# Tuning a nanobody against a bacterial DUF4911 protein

The starting design is a 123-residue nanobody (VHH), and its target is a bacterial DUF4911 domain-containing protein. Every structure and effect described here comes from computational prediction, not measurement.

Target sequence: MEESFMADKSDVINYDDVYRIVIKVRREDIVYLNGIFESYDNLAVIRTIDRWESLVEILASPYFVADVKKILDELKKEIQLEIIEEPK

Starting nanobody: EVQLVESGGRLVRTGGSLRLSCAASGFTVSTAIMGWFRQAPGKEREVVAAIFPGDGSTWHADFVKGRFTISRDNAKNTVYLQMNSLKPEDTAVYYCAARLPGGKSFRPFWAYWGQGTQVTVSS

Here is the predicted structure of the unmutated complex.
């Protein structure tokens, strides 16, 4: 899972054009969150950055950041999800 | 043609158990994200449980935690929802839904839906 998550993208990430969103979800909901995001081809890079606080980082290109935000808005209806940091 | 056909919904008493089935055709359930949803009168449809294609991990909403279990029988191409300790609040139409692999569009995420099966839990 993590290798597929990063290896398909990790050697070539354009860090100058990456939008970063940090969210907080409950630990038990991470499998749902990951499953949803991984079902989209090349939408974003997603990883857990703090297991204790259940913080998750989502890195998206400018071309997909609006779609990521729409997916997050729909997920808020299904699971407890708080956006901690997002670009303007 | 993709089809999802739910069955098993009926009237049960509080505390009872029920197993719902979702028979799929036109795709292989083990390659898809499969989900159960419900819609009670006057409420919006809500996700109950999901099962994922990769490692077959499962997820359950809080309101059914410990009482409902999603599972999959690949040989029968069928997904199940085992419902235990049923409460009147579980009364709803239950729907099976799928997201097939290779989906690139956000809308709609759950592209295929069954017609639903009614579960009624009496006090």
């Amino acid at each position: 899972m993590e290798e597929s998550f990063m290896a398909d993208k990790s050697d070539v990430i354009n860090y100058d054009d990456v939008y970063r969103i940090v969210i907080k979800v409950r630990r038990e909901d991470i499998v749902y969150l990951n499953g949803i995001f991984e079902s989209y081809d090349n939408l974003a890079v997603i990883r857990t950055i703090d297991r204790w606080e259940s913080l998750v980082e989502i890195l998206a290109s400018p071309y997909f950041v609006a779609d990521v935000k729409k997916i997050l808005d729909e997920l808020k209806k299904e699971i407890q999800l708080e956006i901690i940091e997002e670009p303007k | 043609e993709v089809q999802l056909v739910e069955s098993g919904g009926r009237l049960v008493r509080t505390g009872g158990s029920l197993r719902l089935s979702c028979a799929a055709s036109g795709f292989t359930v083990s390659t898809a994200i499969m989900g159960w949803f419900r819609q009670a009168p006057g409420k919006e449809r809500e996700v109950v449980a999901a099962i994922f294609p990769g490692d077959g991990s499962t997820w359950h909403a809080d309101f059914v935690k410990g009482r409902f279990t999603i599972s999959r029988d690949n040989a029968k191409n069928t997904v199940y929802l085992q419902m235990n300790s049923l409460k009147p609040e579980d009364t709803a139409v239950y729907y099976c839904a799928a997201r097939l692999p290779g989906g690139k569009s956000f809308r709609p995420f759950w592209a295929y839906w069954g017609q639903g099966t009614q579960v009624t839990v009496s006090s």

Residues are numbered sequentially along each chain, not by an antibody scheme.

The nanobody sits against a largely helical surface. In its CDR2, Ala50, Phe52 and Trp59 gather around target Tyr32. In its CDR3, Arg99, Phe106 and Phe109 surround target Tyr40. The framework also takes part: Val47 rests against target Glu78, and Asp62 forms a salt bridge with target Arg26 while lying near the target's like-charged Glu28.

Each round mutates the current lead, meaning the best design so far, and is judged against it.

## Round 1: R99E+F106P

Against the starting design, the R99E+F106P variant is predicted to bind far more weakly. Binder Arg99 hydrogen-bonds to target Ser39 and leans on Tyr40, while binder Phe106 touches target Tyr40, Lys70, Ile71 and Glu74. The variant has no reliable pose. Reversing a charge and removing an aromatic ring could each be costly, but the pair does not separate them.

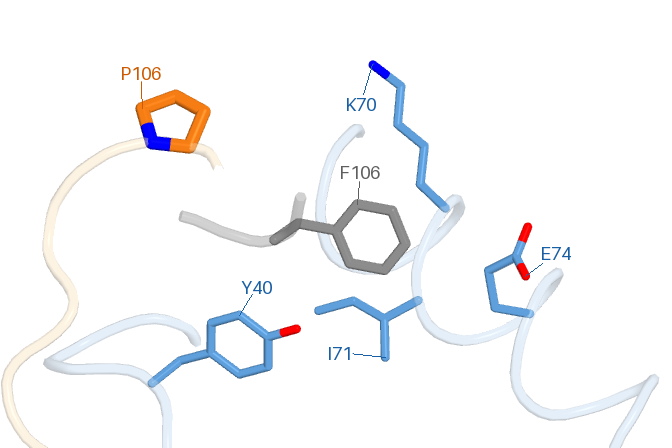
F106P overlaid on the earlier pose near target Tyr40, Lys70, Ile71 and Glu74, with the old side chain gray, the new one orange and target residues blue. Dashes in these pictures mark polar contacts in a single prediction; the text counts only contacts that most of the models share.

## Round 2: W59M

Swapping in W59M is expected to leave the nanobody a much weaker binder. Its Trp59 hydrogen-bonds to target Asp29 and packs against Val31, Tyr32 and Ile79. With methionine, the complex cannot be modelled confidently. A flexible hydrophobic chain probably cannot replace a broad ring that also donates a hydrogen bond.

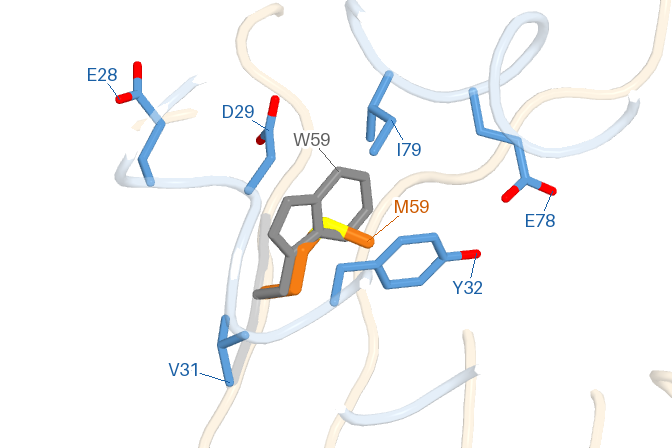
W59M overlaid on the earlier pose, beside target Asp29, Val31, Tyr32 and Ile79.

## Round 3: W59I

Should the binder carry W59I, its predicted affinity falls sharply. No dependable pose emerges. Isoleucine cannot donate a side-chain hydrogen bond to target Asp29, and it likely covers too little of the target patch formed by Val31, Tyr32 and Ile79.

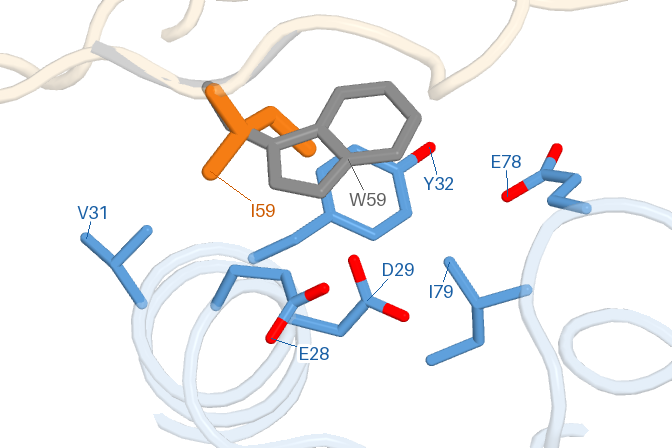
W59I placed on the earlier pose, with target Asp29, Val31, Tyr32 and Ile79.

## Round 4: F52Y+G102R

Compared with the current lead, F52Y+G102R is computed to bind far more weakly. Binder Phe52 lies against target Tyr32 and Gly35, and binder Gly102 just grazes target Asp41. The variant's placement is uncertain. The added hydroxyl may crowd a close fit against the helix, or the arginine may disturb CDR3.

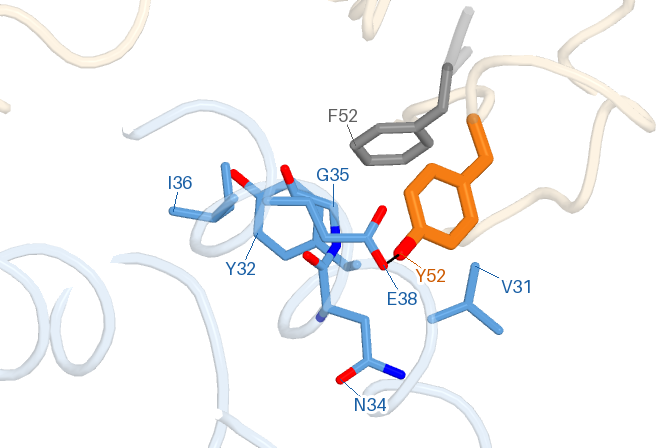
F52Y with target Val31, Tyr32, Gly35 and Ile36.

## Round 5: R99L+F109S

Introducing R99L+F109S gives a much weaker binder in the prediction. Leucine cannot reproduce the hydrogen bond from binder Arg99 to target Ser39, and serine lacks the ring that binder Phe109 sets against target Ile36 and Tyr40. No convincing pose remains, and either loss could be responsible.

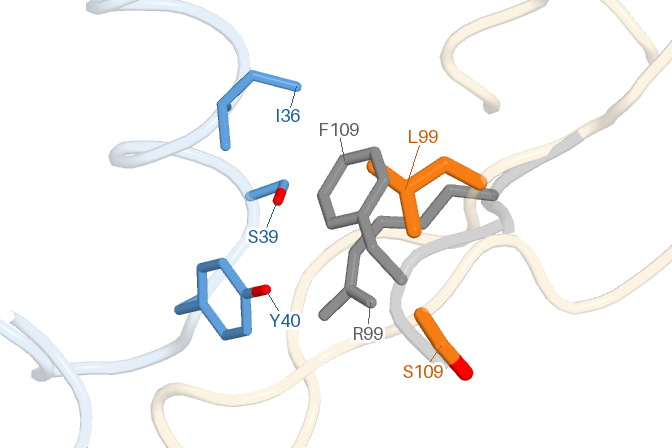
R99L+F109S overlaid on the earlier pose, near target Ile36, Ser39 and Tyr40.

## Round 6: R99Y+R107K

With R99Y+R107K, affinity is expected to drop steeply. Binder Arg107 has no stable target contact in the current lead, whereas Arg99 engages target Ser39 and Tyr40. That casts suspicion on R99Y, although paired mutations and an unreliable pose leave the cause open.

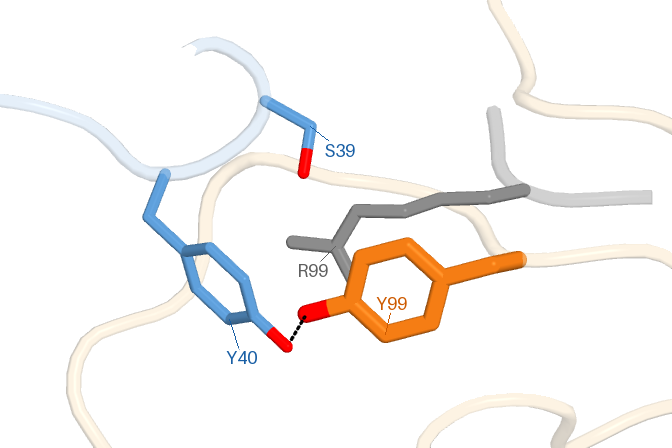
R99Y beside target Ser39 and Tyr40.

## Round 7: W59V

The W59V variant is predicted to bind far less tightly than the current lead. Like the methionine and isoleucine variants, it finds no trustworthy pose. Together they suggest that hydrophobicity alone cannot replace tryptophan's broad packing and its bond to target Asp29.

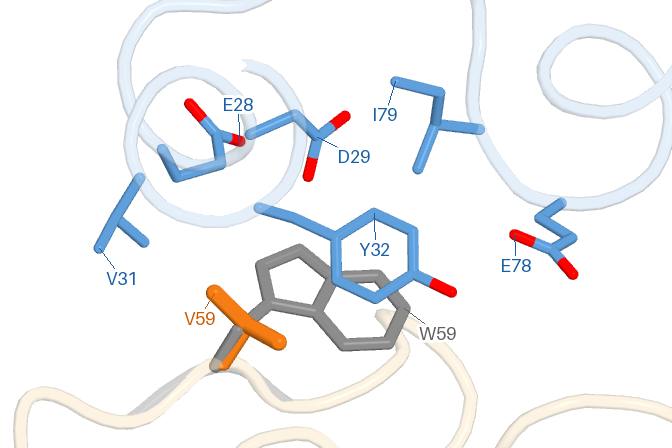
W59V set on the earlier pose, among target Asp29, Val31, Tyr32 and Ile79.

## Round 8: W59L+F106L

Swapping in W59L+F106L leaves a far weaker predicted binder. Leucines replace both the CDR2 ring beside target Tyr32 and the CDR3 ring between target Tyr40 and Ile71, and the binding arrangement becomes uncertain. The single mutations at binder position 59 suggest that losing tryptophan could suffice, so the cost of F106L is unknown.

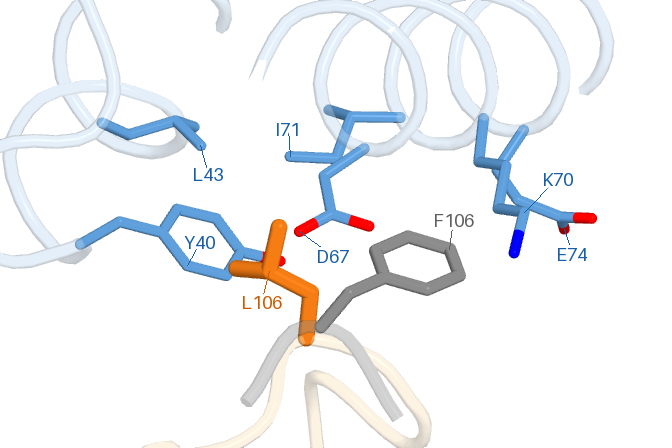
F106L overlaid on the earlier pose, near target Tyr40, Lys70, Ile71 and Glu74.

## Round 9: G102S+G103L

Should the binder carry G102S+G103L, its computed affinity holds about steady. Both glycines brush target Asp41, and Gly103 also skims target Ser39 and Tyr40. Neither replacement makes a lasting contact, and binder Phe106 loses touch with target Lys70. The loop seems to accept these side chains without profiting from them, so the starting design remains the current lead.

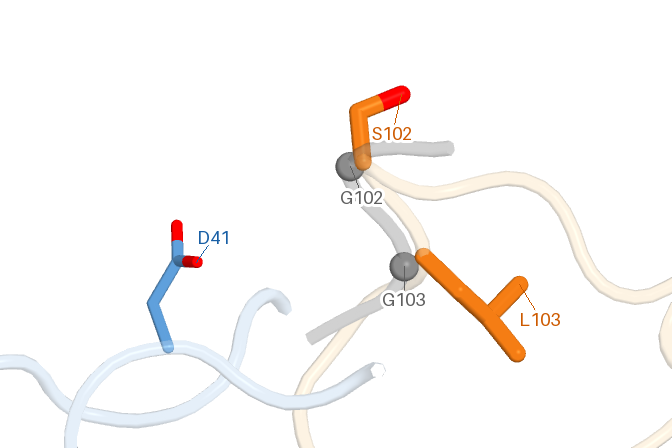
G102S+G103L near target Asp41.

## Round 10: G103D+K104R

Set against the current lead, G103D+K104R is predicted to bind far more tightly. Binder Lys104 only grazes target Tyr40 and Asp41, but Arg104 hydrogen-bonds to the backbone of that aspartate. Binder Asp103, like the glycine before it, makes only glancing contact.

Nearby, the backbone of binder Ser105 gains a hydrogen bond to target Tyr40, and binder Arg107 gains packing and a salt bridge with target Glu74. Arginine's reach and multiple donors may anchor the loop in a more useful position, though the credit belongs to the pair. Both mutations are carried forward.

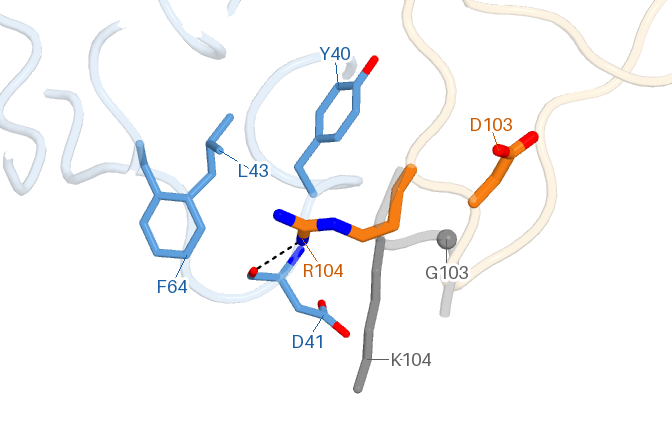
G103D+K104R with target Tyr40, Asp41, Leu43 and Phe64.

## Round 11: A50F

Adding A50F is expected to make the new lead a much weaker binder. The methyl group of binder Ala50 already meets target Tyr32, and phenylalanine yields no credible pose. There is probably no room for a ring here.

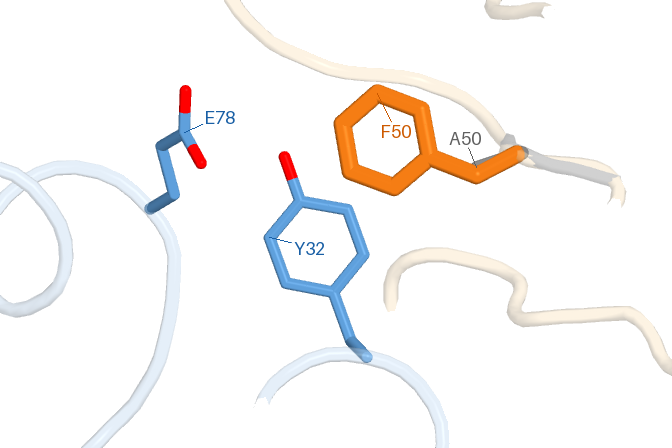
A50F overlaid on the earlier pose, beside target Tyr32 and Glu78.

## Round 12: F52W

If the binder takes F52W, its modelled affinity falls a long way. In the current lead, Phe52 contacts target Val31, Tyr32 and Gly35, and tryptophan trades Val31 for Ile36. Binder Phe109 gains contact with target Ser39 and Tyr40, but binder Ile33 leaves target Ile36, and binder Arg104 loses its bond to target Asp41. The larger ring appears to shift the interface at the expense of existing contacts.

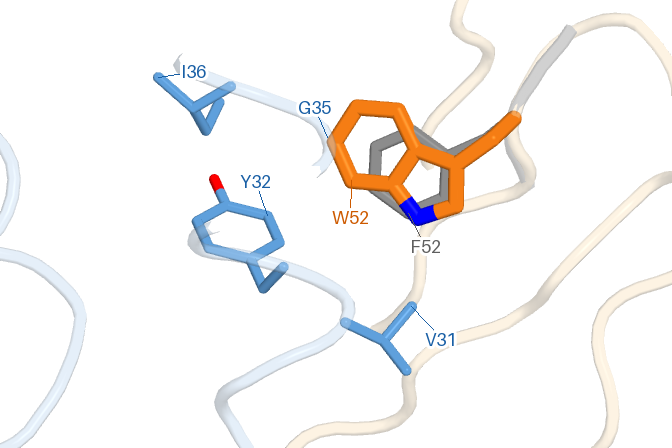
F52W with the old binder overlaid on the new pose, near target Val31, Tyr32, Gly35 and Ile36.

## Round 13: F109Y

The F109Y variant is predicted to bind more tightly than the current lead. By now, binder Phe109 nestles among target Ile36, Ile71, Glu74, Leu75 and Glu78. Tyrosine keeps all that packing and adds a hydrogen bond to Glu78, which plausibly suits a hydrophobic pocket with an acidic rim.

Binder Arg107 also moves its salt bridge from target Glu74 to Asp73, packs against target Lys70 and Asp73, and no longer sits near the target's like-charged Lys77. F109Y joins the current lead.

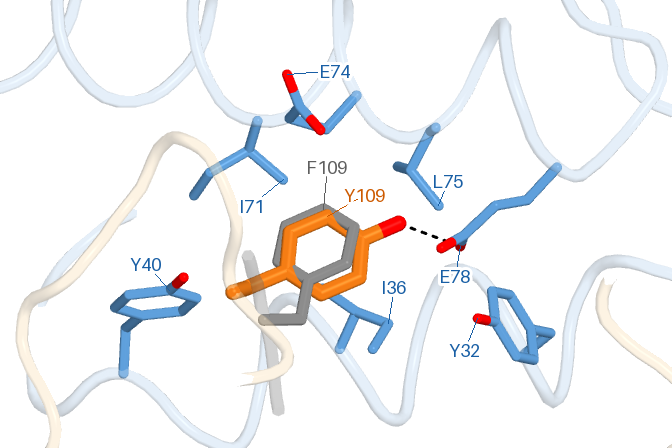
F109Y among target Ile36, Ile71, Glu74, Leu75 and Glu78.

## Round 14: P108L

Swapping in P108L is computed to leave a far weaker binder. Its Pro108 scarcely reaches target Glu74, and leucine makes no consistent contact. Yet binder Ser105 loses its bond to target Tyr40, and binder Arg107 stops packing against target Lys70 and Asp73. Proline's restricted backbone likely holds these neighbours in place.

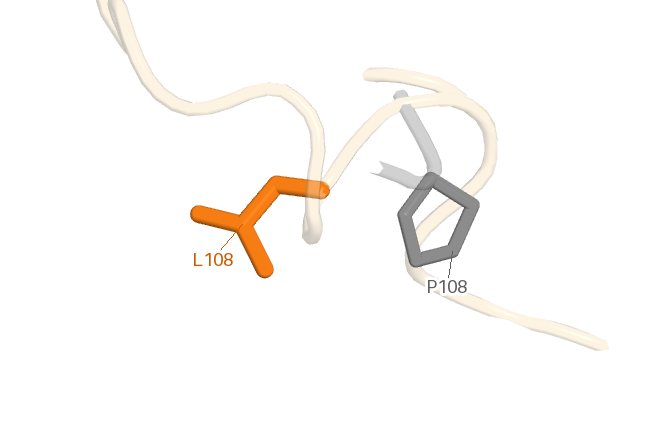
P108L with the old binder overlaid on the new pose and no target residue close enough to draw.

## Round 15: Y109R

Should the binder carry Y109R, its predicted affinity drops heavily. Arginine forms salt bridges with target Glu74 and Glu78, hydrogen-bonds to Tyr32 and still touches Ile36, but gives up tyrosine's packing against Ile71 and Leu75. Hydrogen bonds from binder Arg99, Arg104 and Ser105 to the target's Tyr40–Asp41 loop also disappear. Complementary charge apparently cannot make up for a ring that fills the pocket.

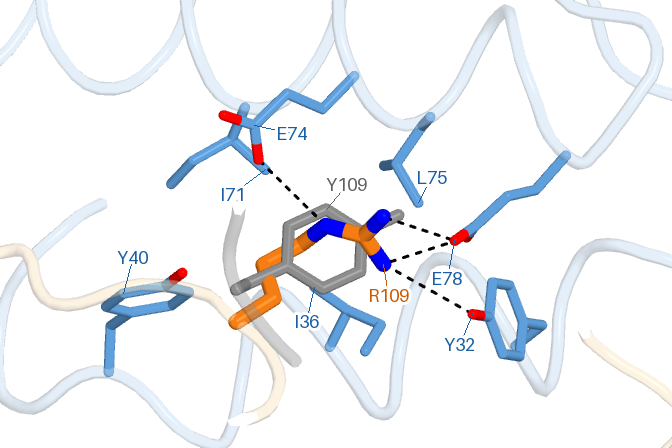
Y109R with target Tyr32, Ile36, Ile71, Glu74, Leu75 and Glu78.

## Round 16: S57F+R107Y

Relative to the current lead, S57F+R107Y is expected to bind much more weakly. Binder position 57 only skims target Val31 with either side chain. Binder Tyr107 keeps neither arginine's packing along target Lys70, Asp73 and Glu74 nor its salt bridge to Asp73. Binder Arg99, Arg104 and Phe106 lose contacts too. R107Y is the likelier cause, though it is not tested alone.

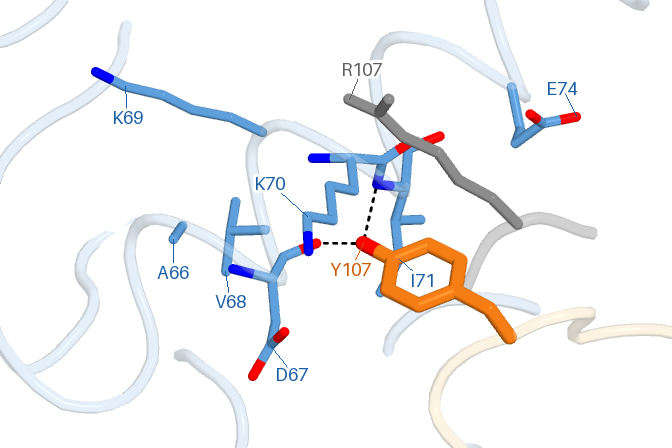
R107Y near target Asp67, Lys70, Ile71 and Glu74.

## Round 17: R99T+F106P

Introducing R99T+F106P is predicted to leave a weaker binder. Its Thr99 merely brushes target Ser39, where arginine hydrogen-bonds to both Ser39 and Tyr40. Binder Pro106 retains phenylalanine's contacts with target Lys70 and Ile71, but not those with Tyr40 and Asp67. Binder Arg107 also loses its hold on target Asp73 and Glu74. A new backbone-to-backbone hydrogen bond between binder Gly102 and target Ser39 seems too little to compensate.

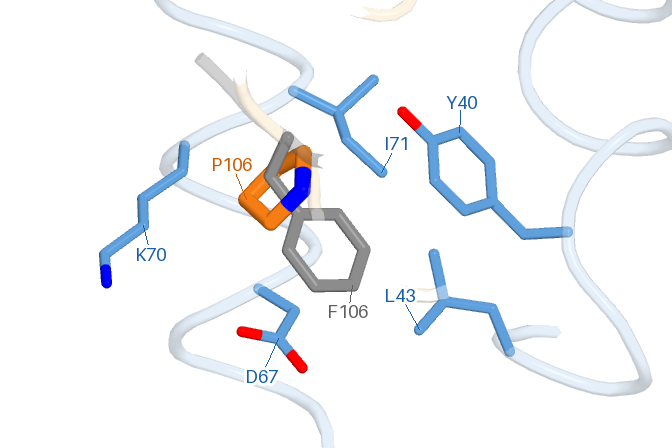
F106P beside target Tyr40, Asp67, Lys70 and Ile71.

## Round 18: R99S+F106P

With R99S+F106P, computed affinity falls far below that of the current lead. Binder Ser99 hardly meets target Ser39, and binder Pro106 now has no stable contact. Binder Arg104 and Ser105 lose their hydrogen bonds to the target loop, and binder Arg107 leaves target Lys70. This variant differs from the previous one only at position 99, so threonine's extra methyl group may help support the proline-containing loop.

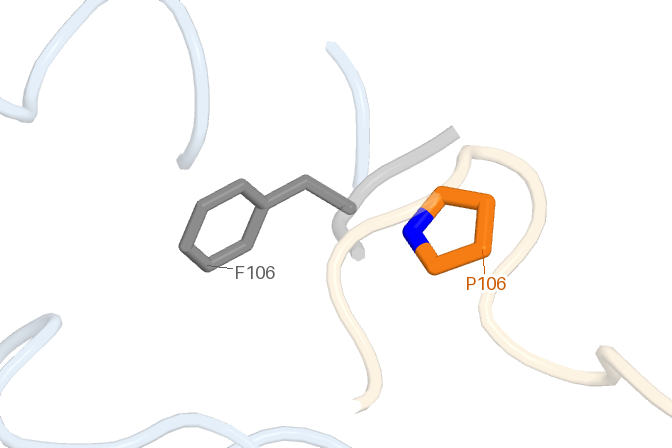
F106P with the old binder overlaid on the new pose and no target residue near enough to show.

## The final design

The best design overall carries G103D+K104R+F109Y. It has a confidently modelled interface and is predicted to bind far more tightly than the start.

Final nanobody: EVQLVESGGRLVRTGGSLRLSCAASGFTVSTAIMGWFRQAPGKEREVVAAIFPGDGSTWHADFVKGRFTISRDNAKNTVYLQMNSLKPEDTAVYYCAARLPGDRSFRPYWAYWGQGTQVTVSS

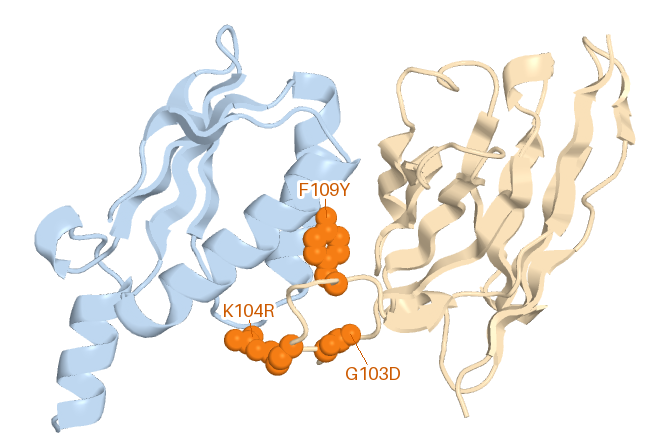
The whole final complex, with the target pale blue, the binder pale orange and the side chains of G103D+K104R+F109Y as orange spheres.

## What this target wants from a binder

Around target Tyr32, the predictions favor a closely fitted CDR2: a small Ala50, a phenyl ring at 52, and Trp59 for broad packing and a hydrogen bond to target Asp29. They disfavor a ring at 50, a larger ring at 52 and aliphatic replacements at 59.

At the target's Ser39–Asp41 stretch, they favor hydrogen bonds from binder Arg99, Arg104 (tested only together with Asp103) and the Ser105 backbone, with binder Phe106 packed against target Tyr40. Every variant that replaces Arg99 or Phe106 fares worse, though always with a second mutation present. Binder positions 102 and 103 appear more tolerant.

Along the target helix bearing Asp73, Glu74 and Glu78, the predictions favor binder Arg107 for a salt bridge, Pro108 for its likely role in shaping the loop, and Tyr109 to fill the pocket while bonding to its rim. They argue against replacing that proline with leucine or trading the tyrosine ring for a positive charge, even on so acidic a surface.